Designing a minibinder against ribosomal protein uL22

How does a small protein grip a surface where oily leucines lie among lysine, arginine, glutamine and acidic side chains? Covering nonpolar groups is generally favorable, but each polar group covered along with them gives up water and needs a new partner. That is the problem posed by this site on large ribosomal subunit protein uL22 from the Parcubacteria group.

The target sequence is: MEFKAKIMNLRASPRKLKLVADLVRGKKLAEALQQLDASLLALAQPVVKLLRSAEANAKNNHKFGEGVLWVSKIEVGQGPVLKRWRPAARGSAHPIRRPMAHLKLELSDINPKSKTKVATKK

The starting binder, a helical protein of 64 residues, is: SDEAVRLMRIAFRAMFKILFGPWDDELMRIYEDALDKMEERGLELDNREFLRIHEEVAQEVENQ

Co-folded model of the target and the binder:
């Protein structure tokens, strides 16, 4: 079972957001939340919020009462970096660099592939 | 385990410097290299060590 959540067009640098995502990829949800909550990073807050959203979906959408969830997938995508949504009044006055990011994650009740089972081959 | 702590301290220091300051490609390379070594060598930190080192390095970078 997997529980997905995403945020589009987050006002954050995709490159910097990736650093936070790398820290929690493949970890137990409880540990990931602890690590991010202990962080003084403002950039960790969107990740925490999205993780909690996915957890709430797991509890609300199915009878996942008590169990361990893992961050089985977390991806940071590049949002519209050079796209000025305002009409293309692109004077040479300033390049408006508003880094936007997409944050997608999945929680799973199955441990990610951190354990490689060799016993079963087909 | 001693190697895992050392690598993670390196990664955290680079990460905090990037997050608190301007982007730096050398710091990013240092960060990625440390994490790649952790993954390639199958090294892990337990959660207590992770949190401790994370906070320790964050304070270090914040002070200077």
């Amino acid at each position: 079972m997997e529980f997905k959540a995403k945020i589009m067009n987050l006002r954050a640098s995709p490159r910097k957001l990736k650093l936070v995502a790398d820290l929690v990829r493949g970890k137990k949800l409880a540990e990931a939340l602890q690590q991010l909550d202990a962080s003084l990073l403002a950039l960790a807050q969107p990740v925490v919020k999205l993780l909690r959203s996915a957890e709430a979906n797991a509890k609300n959408n199915h009878k996942f009462g008590e169990g361990v969830l893992w961050v089985s997938k977390i991806e940071v995508g590049q949002g519209p970096v050079l796209k000025r949504w305002r009409p293309a009044a692109r004077g040479s006055a300033h390049p408006i660099r508003r880094p936007m990011a997409h944050l997608k994650l999945e929680l799973s009740d199955i441990n990610p592939k951190s354990k490689t089972k060799v016993a079963t081959k087909k | 385990s001693d190697e895992a702590v050392r690598l993670m301290r390196i990664a955290f220091r680079a990460m905090f410097k990037i997050l608190f300051g301007p982007w730096d490609d050398e710091l990013m390379r240092i960060y990625e290299d440390a994490l790649d070594k952790m993954e390639e060598r199958g090294l892990e930190l337990d959660n207590r060590e992770f949190l401790r080192i994370h906070e320790e390095v964050a304070q270090e970078v914040e002070n200077q």

All structures and binding outcomes here are computed rather than measured. Each round edits the best design so far, called the reference, and is compared with it. The starting binder is the first reference, and it has no reliably predicted position on the target.

1. What happens when L35Y puts a tyrosine in the binder's second helix? Predicted binding stays about the same, so the edit is not kept. Tyrosine offers an aromatic ring and a hydroxyl that leucine lacks, but neither version of the binder settles convincingly on the target, and no contact can be assigned to either residue.

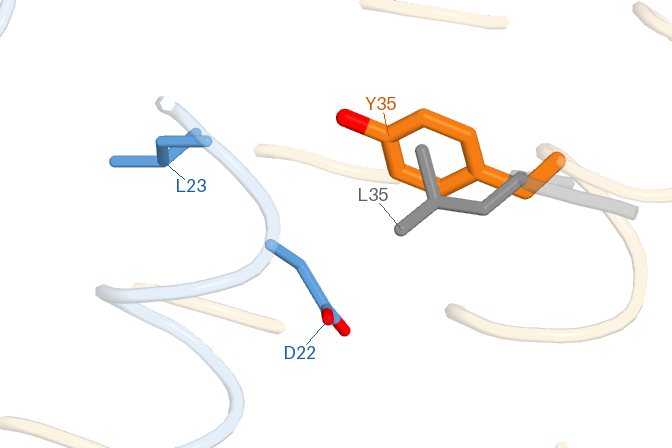
L35Y is shown near target Asp22 and Leu23, with the old side chain in gray, the new one in orange and target residues in blue. In every panel, a dashed line is a polar contact in that particular model; the text goes by what most predictions agree on, which may be fewer bonds.

2. How does the binder respond to L19R, which brings a positive charge to its first helix? The edit is predicted to weaken binding and is dropped. Arginine replaces a nonpolar surface with a group that is costly to bury. That may be the reason, though neither design is placed well enough to tell.

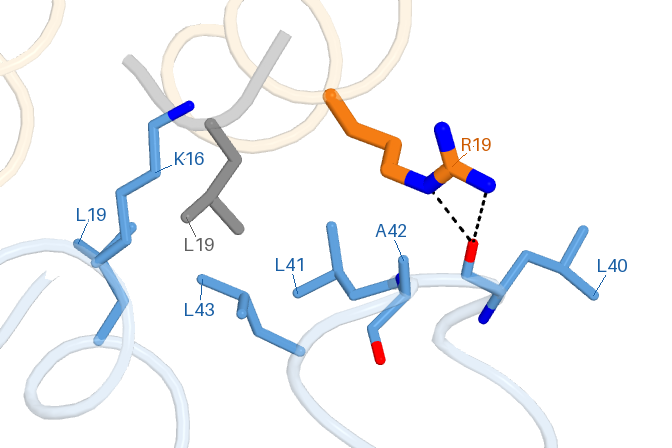
L19R is shown with target Lys16, Leu19, Leu40, Leu41 and Leu43.

3. What about L19I, which changes only the branching of that side chain? Predicted binding is essentially unchanged, and leucine stays. The variant does take up a defined position, with binder Ile19 resting against target Leu41 and its backbone hydrogen bonding to target Lys16. The contrast with arginine suggests that this position prefers a nonpolar residue.

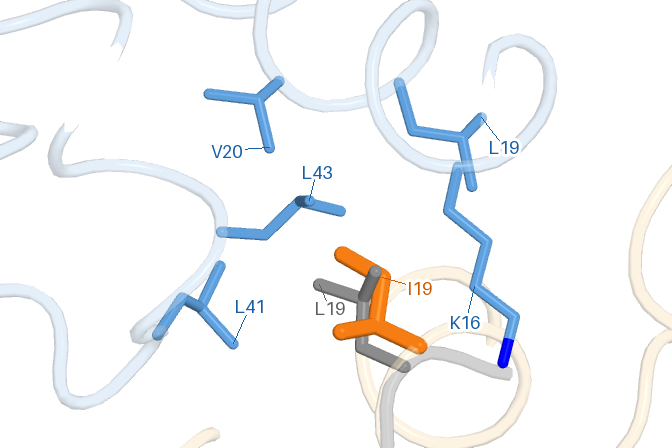
L19I is shown with target Lys16, Leu19, Val20, Leu41 and Leu43.

4. What follows from making F12L and M15K together in the first helix? The pair is predicted to weaken binding, and neither edit is retained. One removes an aromatic ring and the other charges a nonpolar position. With no dependable contacts before or after, the loss cannot be pinned on either.

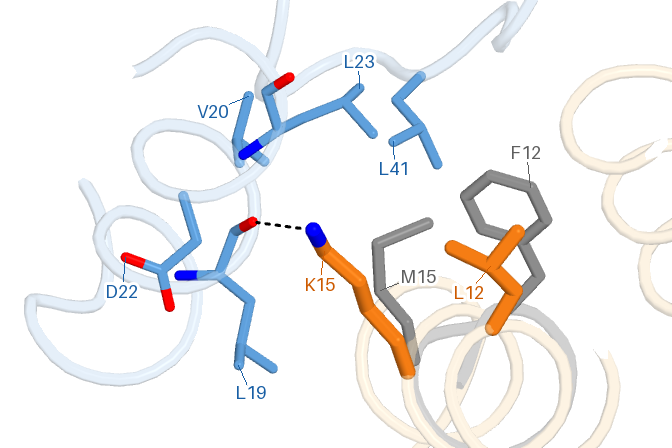
F12L and M15K are shown with target Leu19, Val20, Asp22, Leu23 and Leu41.

5. What do two new charges do, I18E in the first helix and N47R in the third? Together they are predicted to weaken binding, so the reference stands. Trading a hydrophobic isoleucine for a carboxylate could be costly, but the arginine may matter too, and the binder's placement remains too uncertain to decide.

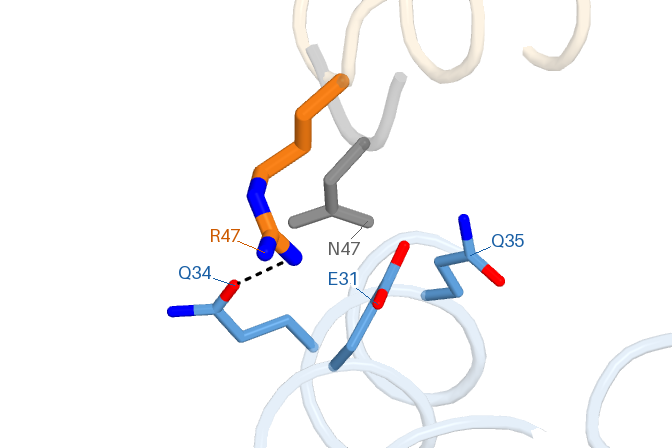
N47R is shown with target Glu31, Gln34 and Gln35.

6. How does a more polar third helix fare, with F50H and L51T? The pair has little effect on predicted binding and is not carried forward. The binder does gain a definite placement: its His50 hydrogen bonds to target Lys27 and Gln35, while its Thr51 lies against Gln35 and bonds to it. These bonds may only repay the cost of displacing water.

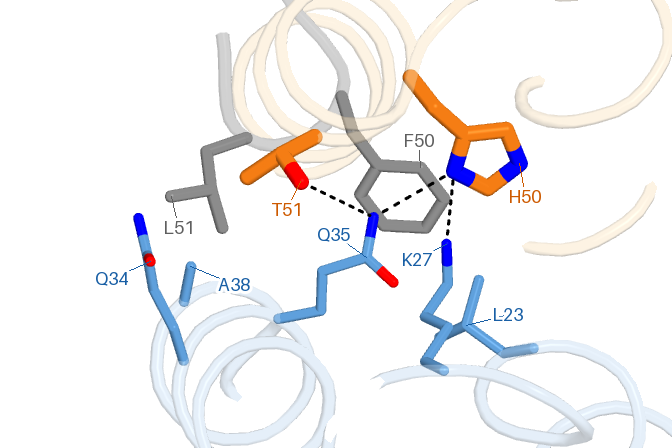
F50H and L51T are shown with target Leu23, Lys27, Gln34, Gln35 and Ala38.

7. What if M15G strips a side chain from the first helix altogether? Binding is predicted to weaken, and methionine remains. No trustworthy contacts explain this, but glycine offers little packing surface and tends to destabilize helices, either of which could contribute.

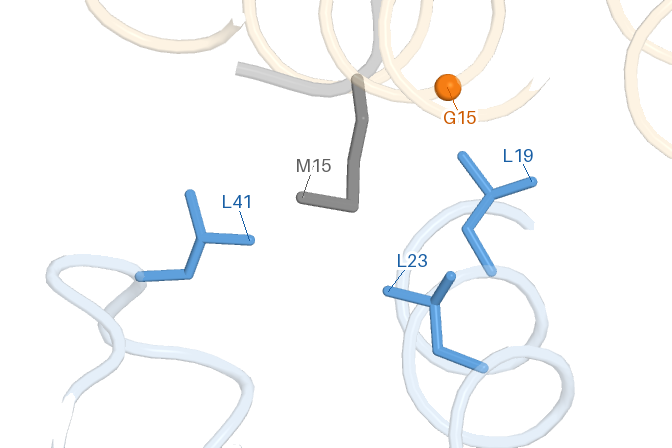
M15G is shown with target Leu19, Leu23 and Leu41.

8. What comes of I18F, a larger hydrophobic residue in the same helix? This edit is also predicted to weaken binding and is set aside. The complex is poorly defined with either residue, so we can only infer that shape or size matters here, beyond being nonpolar.

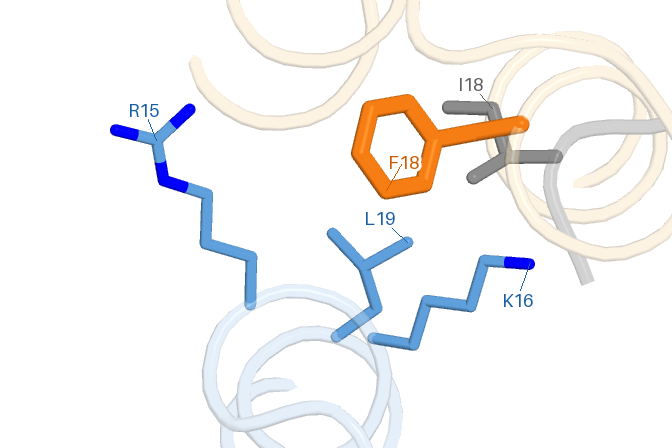
I18F is shown with target Arg15, Lys16 and Leu19.

9. What happens when F12Y in the first helix accompanies E62L in the third? The pair is predicted to strengthen binding, and both edits enter the reference. The previously unplaced binder now docks with its Tyr12 against target Leu23 and its Leu62 grazing target Leu40. Both put nonpolar surface beside a leucine, which plausibly helps, but their contributions cannot be separated.

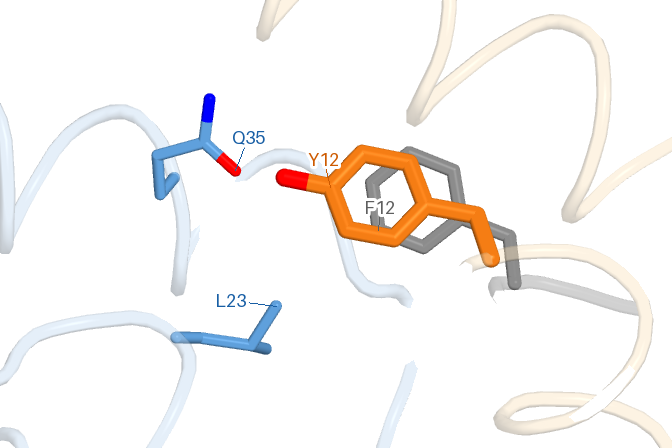
F12Y is shown with target Leu23 and Gln35.

10. How does this new reference take W23D, in the loop after the first helix? The edit is predicted to weaken binding and is discarded. Binder Trp23 lies across target Arg15, Lys16 and Leu19, whereas the aspartate variant loses its clear placement. An acid might seem suited to basic neighbors, but arginine and lysine also have long carbon stems, which a broad ring probably covers better.

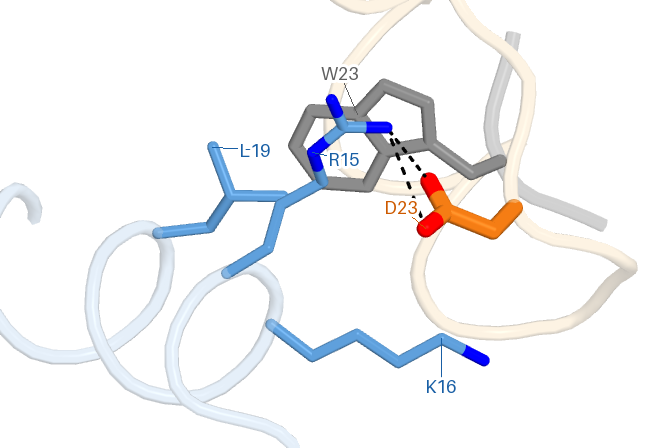
W23D is shown with target Arg15, Lys16 and Leu19.

11. What about G21W in that loop, together with L51M in the third helix? Predicted binding weakens, and both are left behind. In the reference, the backbone of binder Gly21 hydrogen bonds to target Lys16, and binder Leu51 sits against target Gln34 and Gln35. The variant cannot be positioned reliably. Tryptophan may distort a turn that needs glycine's flexibility, though methionine could also be responsible.

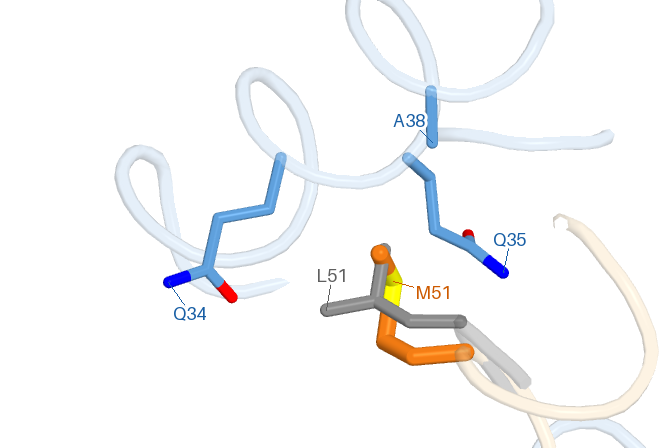
L51M is shown with target Gln34, Gln35 and Ala38.

12. What does E44Y do in the loop before the third helix? Predicted binding holds about level, so glutamate stays. Binder Glu44 has no consistent partner at this stage, while Tyr44 leans on target Lys117 and hydrogen bonds to it. Meanwhile binder His54 loses contact with target Leu23, so the gain and the loss may cancel.

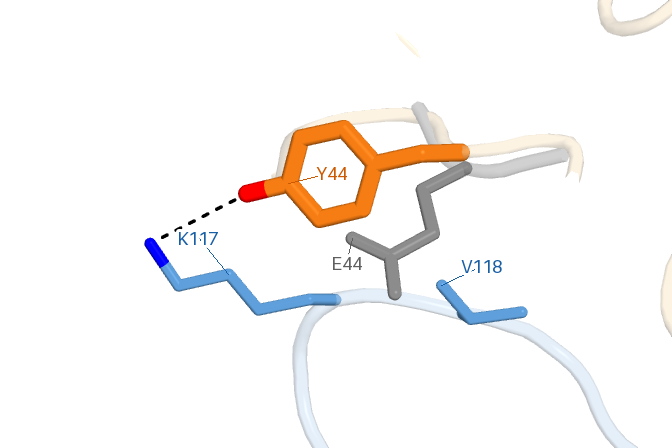
E44Y is shown with target Lys117 and Val118, with the old binder laid onto the new pose.

13. What if W23D returns, this time with N47F in the third helix? The combination leaves predicted binding about where it was and is not adopted. Binder Asp23 only skims target Ser13, Arg15 and Lys16, giving up tryptophan's packing. However, where binder Asn47 meets target Glu31, Phe47 also reaches Lys27, Gln34 and Gln35. Binder Tyr12 gains a hydrogen bond to target Gln35, and target Arg15 gains a salt bridge with binder Asp25 and contact with binder Met28. Since W23D alone is unfavorable, phenylalanine appears to compensate.

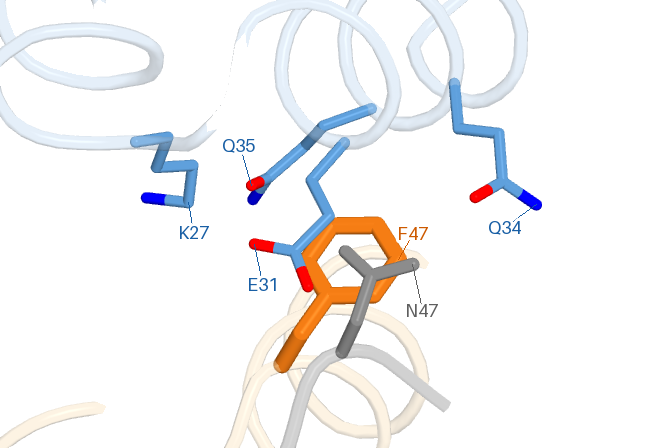
N47F is shown with target Lys27, Glu31, Gln34 and Gln35.

14. What is the effect of F50N, which trades a ring for a small amide in the third helix? It is predicted to strengthen binding greatly, and the variant becomes the reference. Binder Phe50 only brushes target Lys27 and Gln35, whereas Asn50 hydrogen bonds to Gln35. Binder Tyr12 also bonds to that glutamine and binder Phe16 meets target Ser39, although binder Tyr31 loses its bond to target Asp22. A small polar residue seems to suit this spot. His50 also bonded to Gln35 in round 6 without a gain, so geometry or the accompanying residues probably matter.

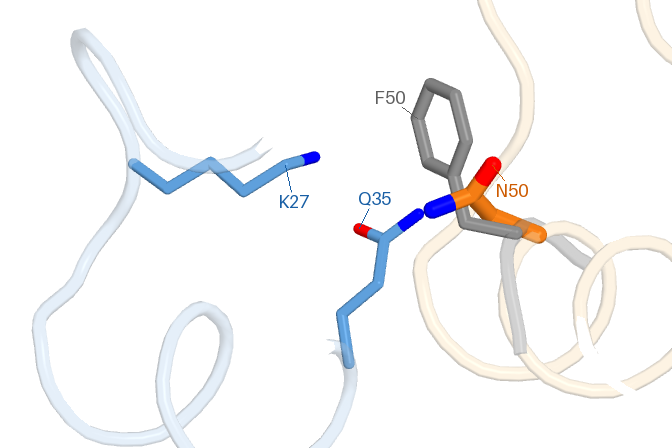
F50N is shown with target Lys27 and Gln35.

15. How does Y31W fare, enlarging a ring in the second helix? It is predicted to weaken binding, so tyrosine is kept. Both side chains rest on target Leu19, and the contacts do not explain the difference. The bulkier indole may simply fit less comfortably.

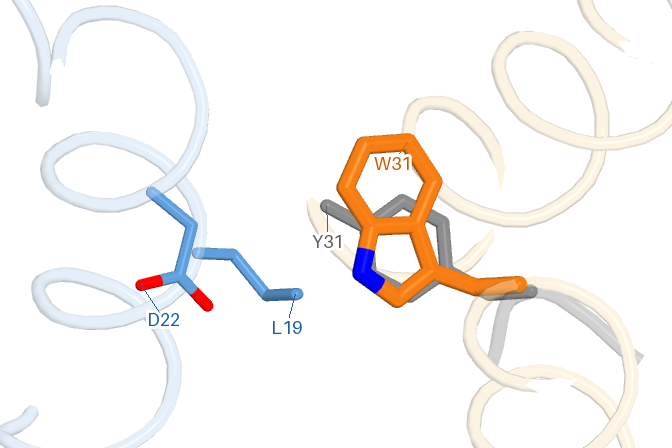
Y31W is shown with target Leu19 and Asp22.

16. What results from L19F in the first helix plus H54N in the third? The pair is predicted to weaken binding sharply and is rejected. Binder Phe19 keeps leucine's contacts with target Lys16, Leu19, Val20 and Leu41 and adds Leu43. Binder Asn54 preserves histidine's hydrogen bonds to target Gln35 but loses its packing against Leu23, Gln35, Ala38 and Ser39. Elsewhere, binder Tyr31 bonds to target Asp22 and binder Glu55 meets target Ala38, while binder Trp23 leaves target Leu19 and binder Asn50 loses its bond to Gln35. Lost histidine packing, crowding by phenylalanine or both could account for the decline.

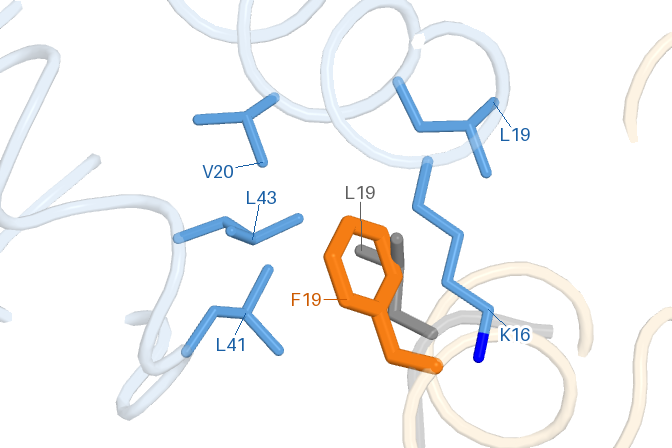
L19F is shown with target Lys16, Leu19, Val20, Leu41 and Leu43.

17. What happens when A58E extends an acidic side chain from the third helix? Binding is predicted to strengthen by a wide margin, and the edit joins the reference. Binder Ala58 scarcely reaches target Ser39. Glu58 lies along target Ser39 and Leu40, hydrogen bonding to the serine and to the leucine's backbone, so its length and carboxylate appear to match this loop. Binder Tyr31 regains its bond to target Asp22, and binder Glu44 forms a salt bridge with target Lys113. The gain comes despite binder Phe16, Trp23 and His54 losing contact with target Ser39, Leu19 and Leu23, respectively.

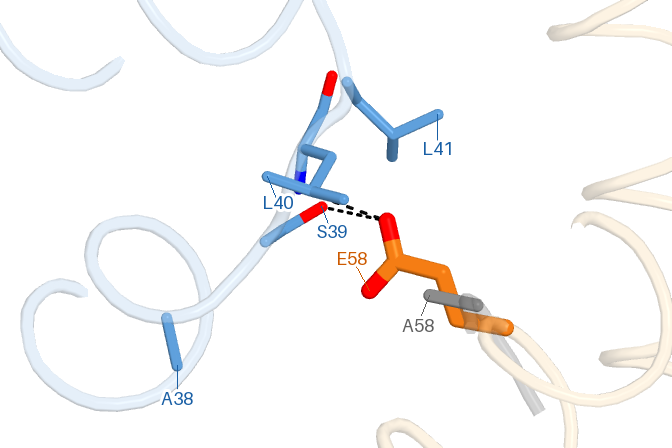
A58E is shown with target Ala38, Ser39, Leu40 and Leu41.

18. What about E58D, the same charge on a side chain one carbon shorter? It is predicted to weaken binding severely, and glutamate stays. Binder Asp58 still touches target Leu40 and bonds to its backbone, but no longer engages Ser39. Binder Tyr31 loses its bond to target Asp22, while binder Trp23 returns to target Leu19. With charge unchanged, reach is the likely difference.

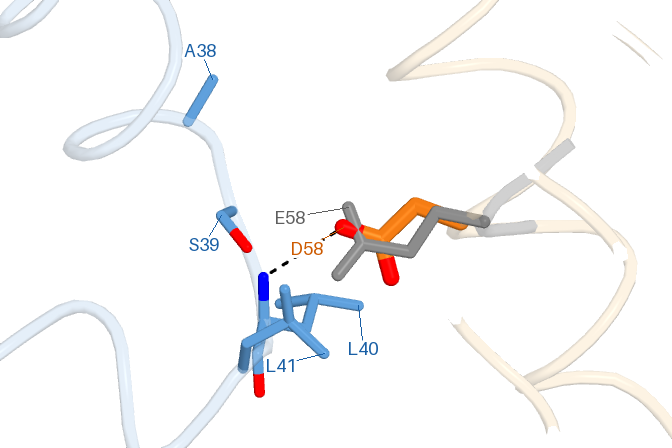
E58D is shown with target Ala38, Ser39, Leu40 and Leu41.

The best design overall comes from round 17. It carries F12Y, F50N, A58E and E62L, has a confidently modelled interface, and is predicted to bind far more strongly than the start.

Its sequence is: SDEAVRLMRIAYRAMFKILFGPWDDELMRIYEDALDKMEERGLELDNRENLRIHEEVEQEVLNQ

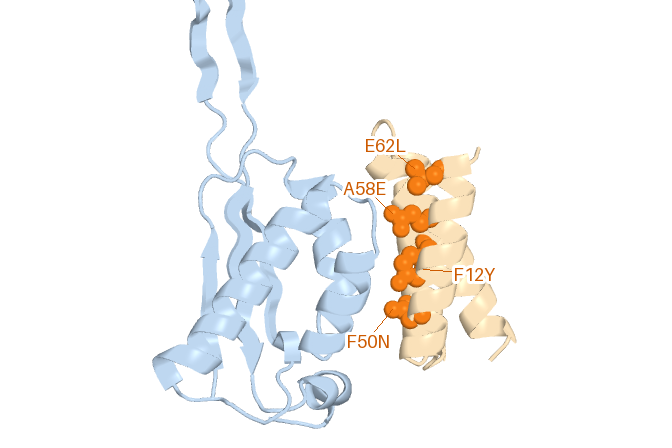
The whole final complex is shown with the target in pale blue, the binder in pale orange and the side chains that differ from the start as orange spheres.

So what does this target want from a binder? The predictions favor nonpolar cover for target Leu19, Leu23, Leu40 and Leu41. Binder Tyr12, Met15, Phe16, Ile18, Leu19 and Phe20 supply it from the first helix, helped by Met28, Tyr31 and Leu62. Beside that patch, the backbones of binder Ile18 and Gly21 hydrogen bond to target Lys16, and the broad ring of binder Trp23 covers target Arg15 and Lys16.

On the polar side, the predictions favor hydrogen bonding partners of suitable length. Binder Tyr12, Asn50 and His54 surround target Gln35, with binder Leu51 packed alongside, and binder Glu58 reaches target Ser39 and the Leu40 backbone. The small amide at position 50 and the long acid at position 58 have the clearest support from single edits.

The predictions disfavor shortening that acid, removing the side chain at binder position 15, placing arginine at 19, enlarging residues 18 or 31, and exchanging Trp23 for aspartate without compensation. They also disfavor the pairs F12L with M15K, I18E with N47R, G21W with L51M and especially L19F with H54N, although the responsible edit in each pair remains unresolved.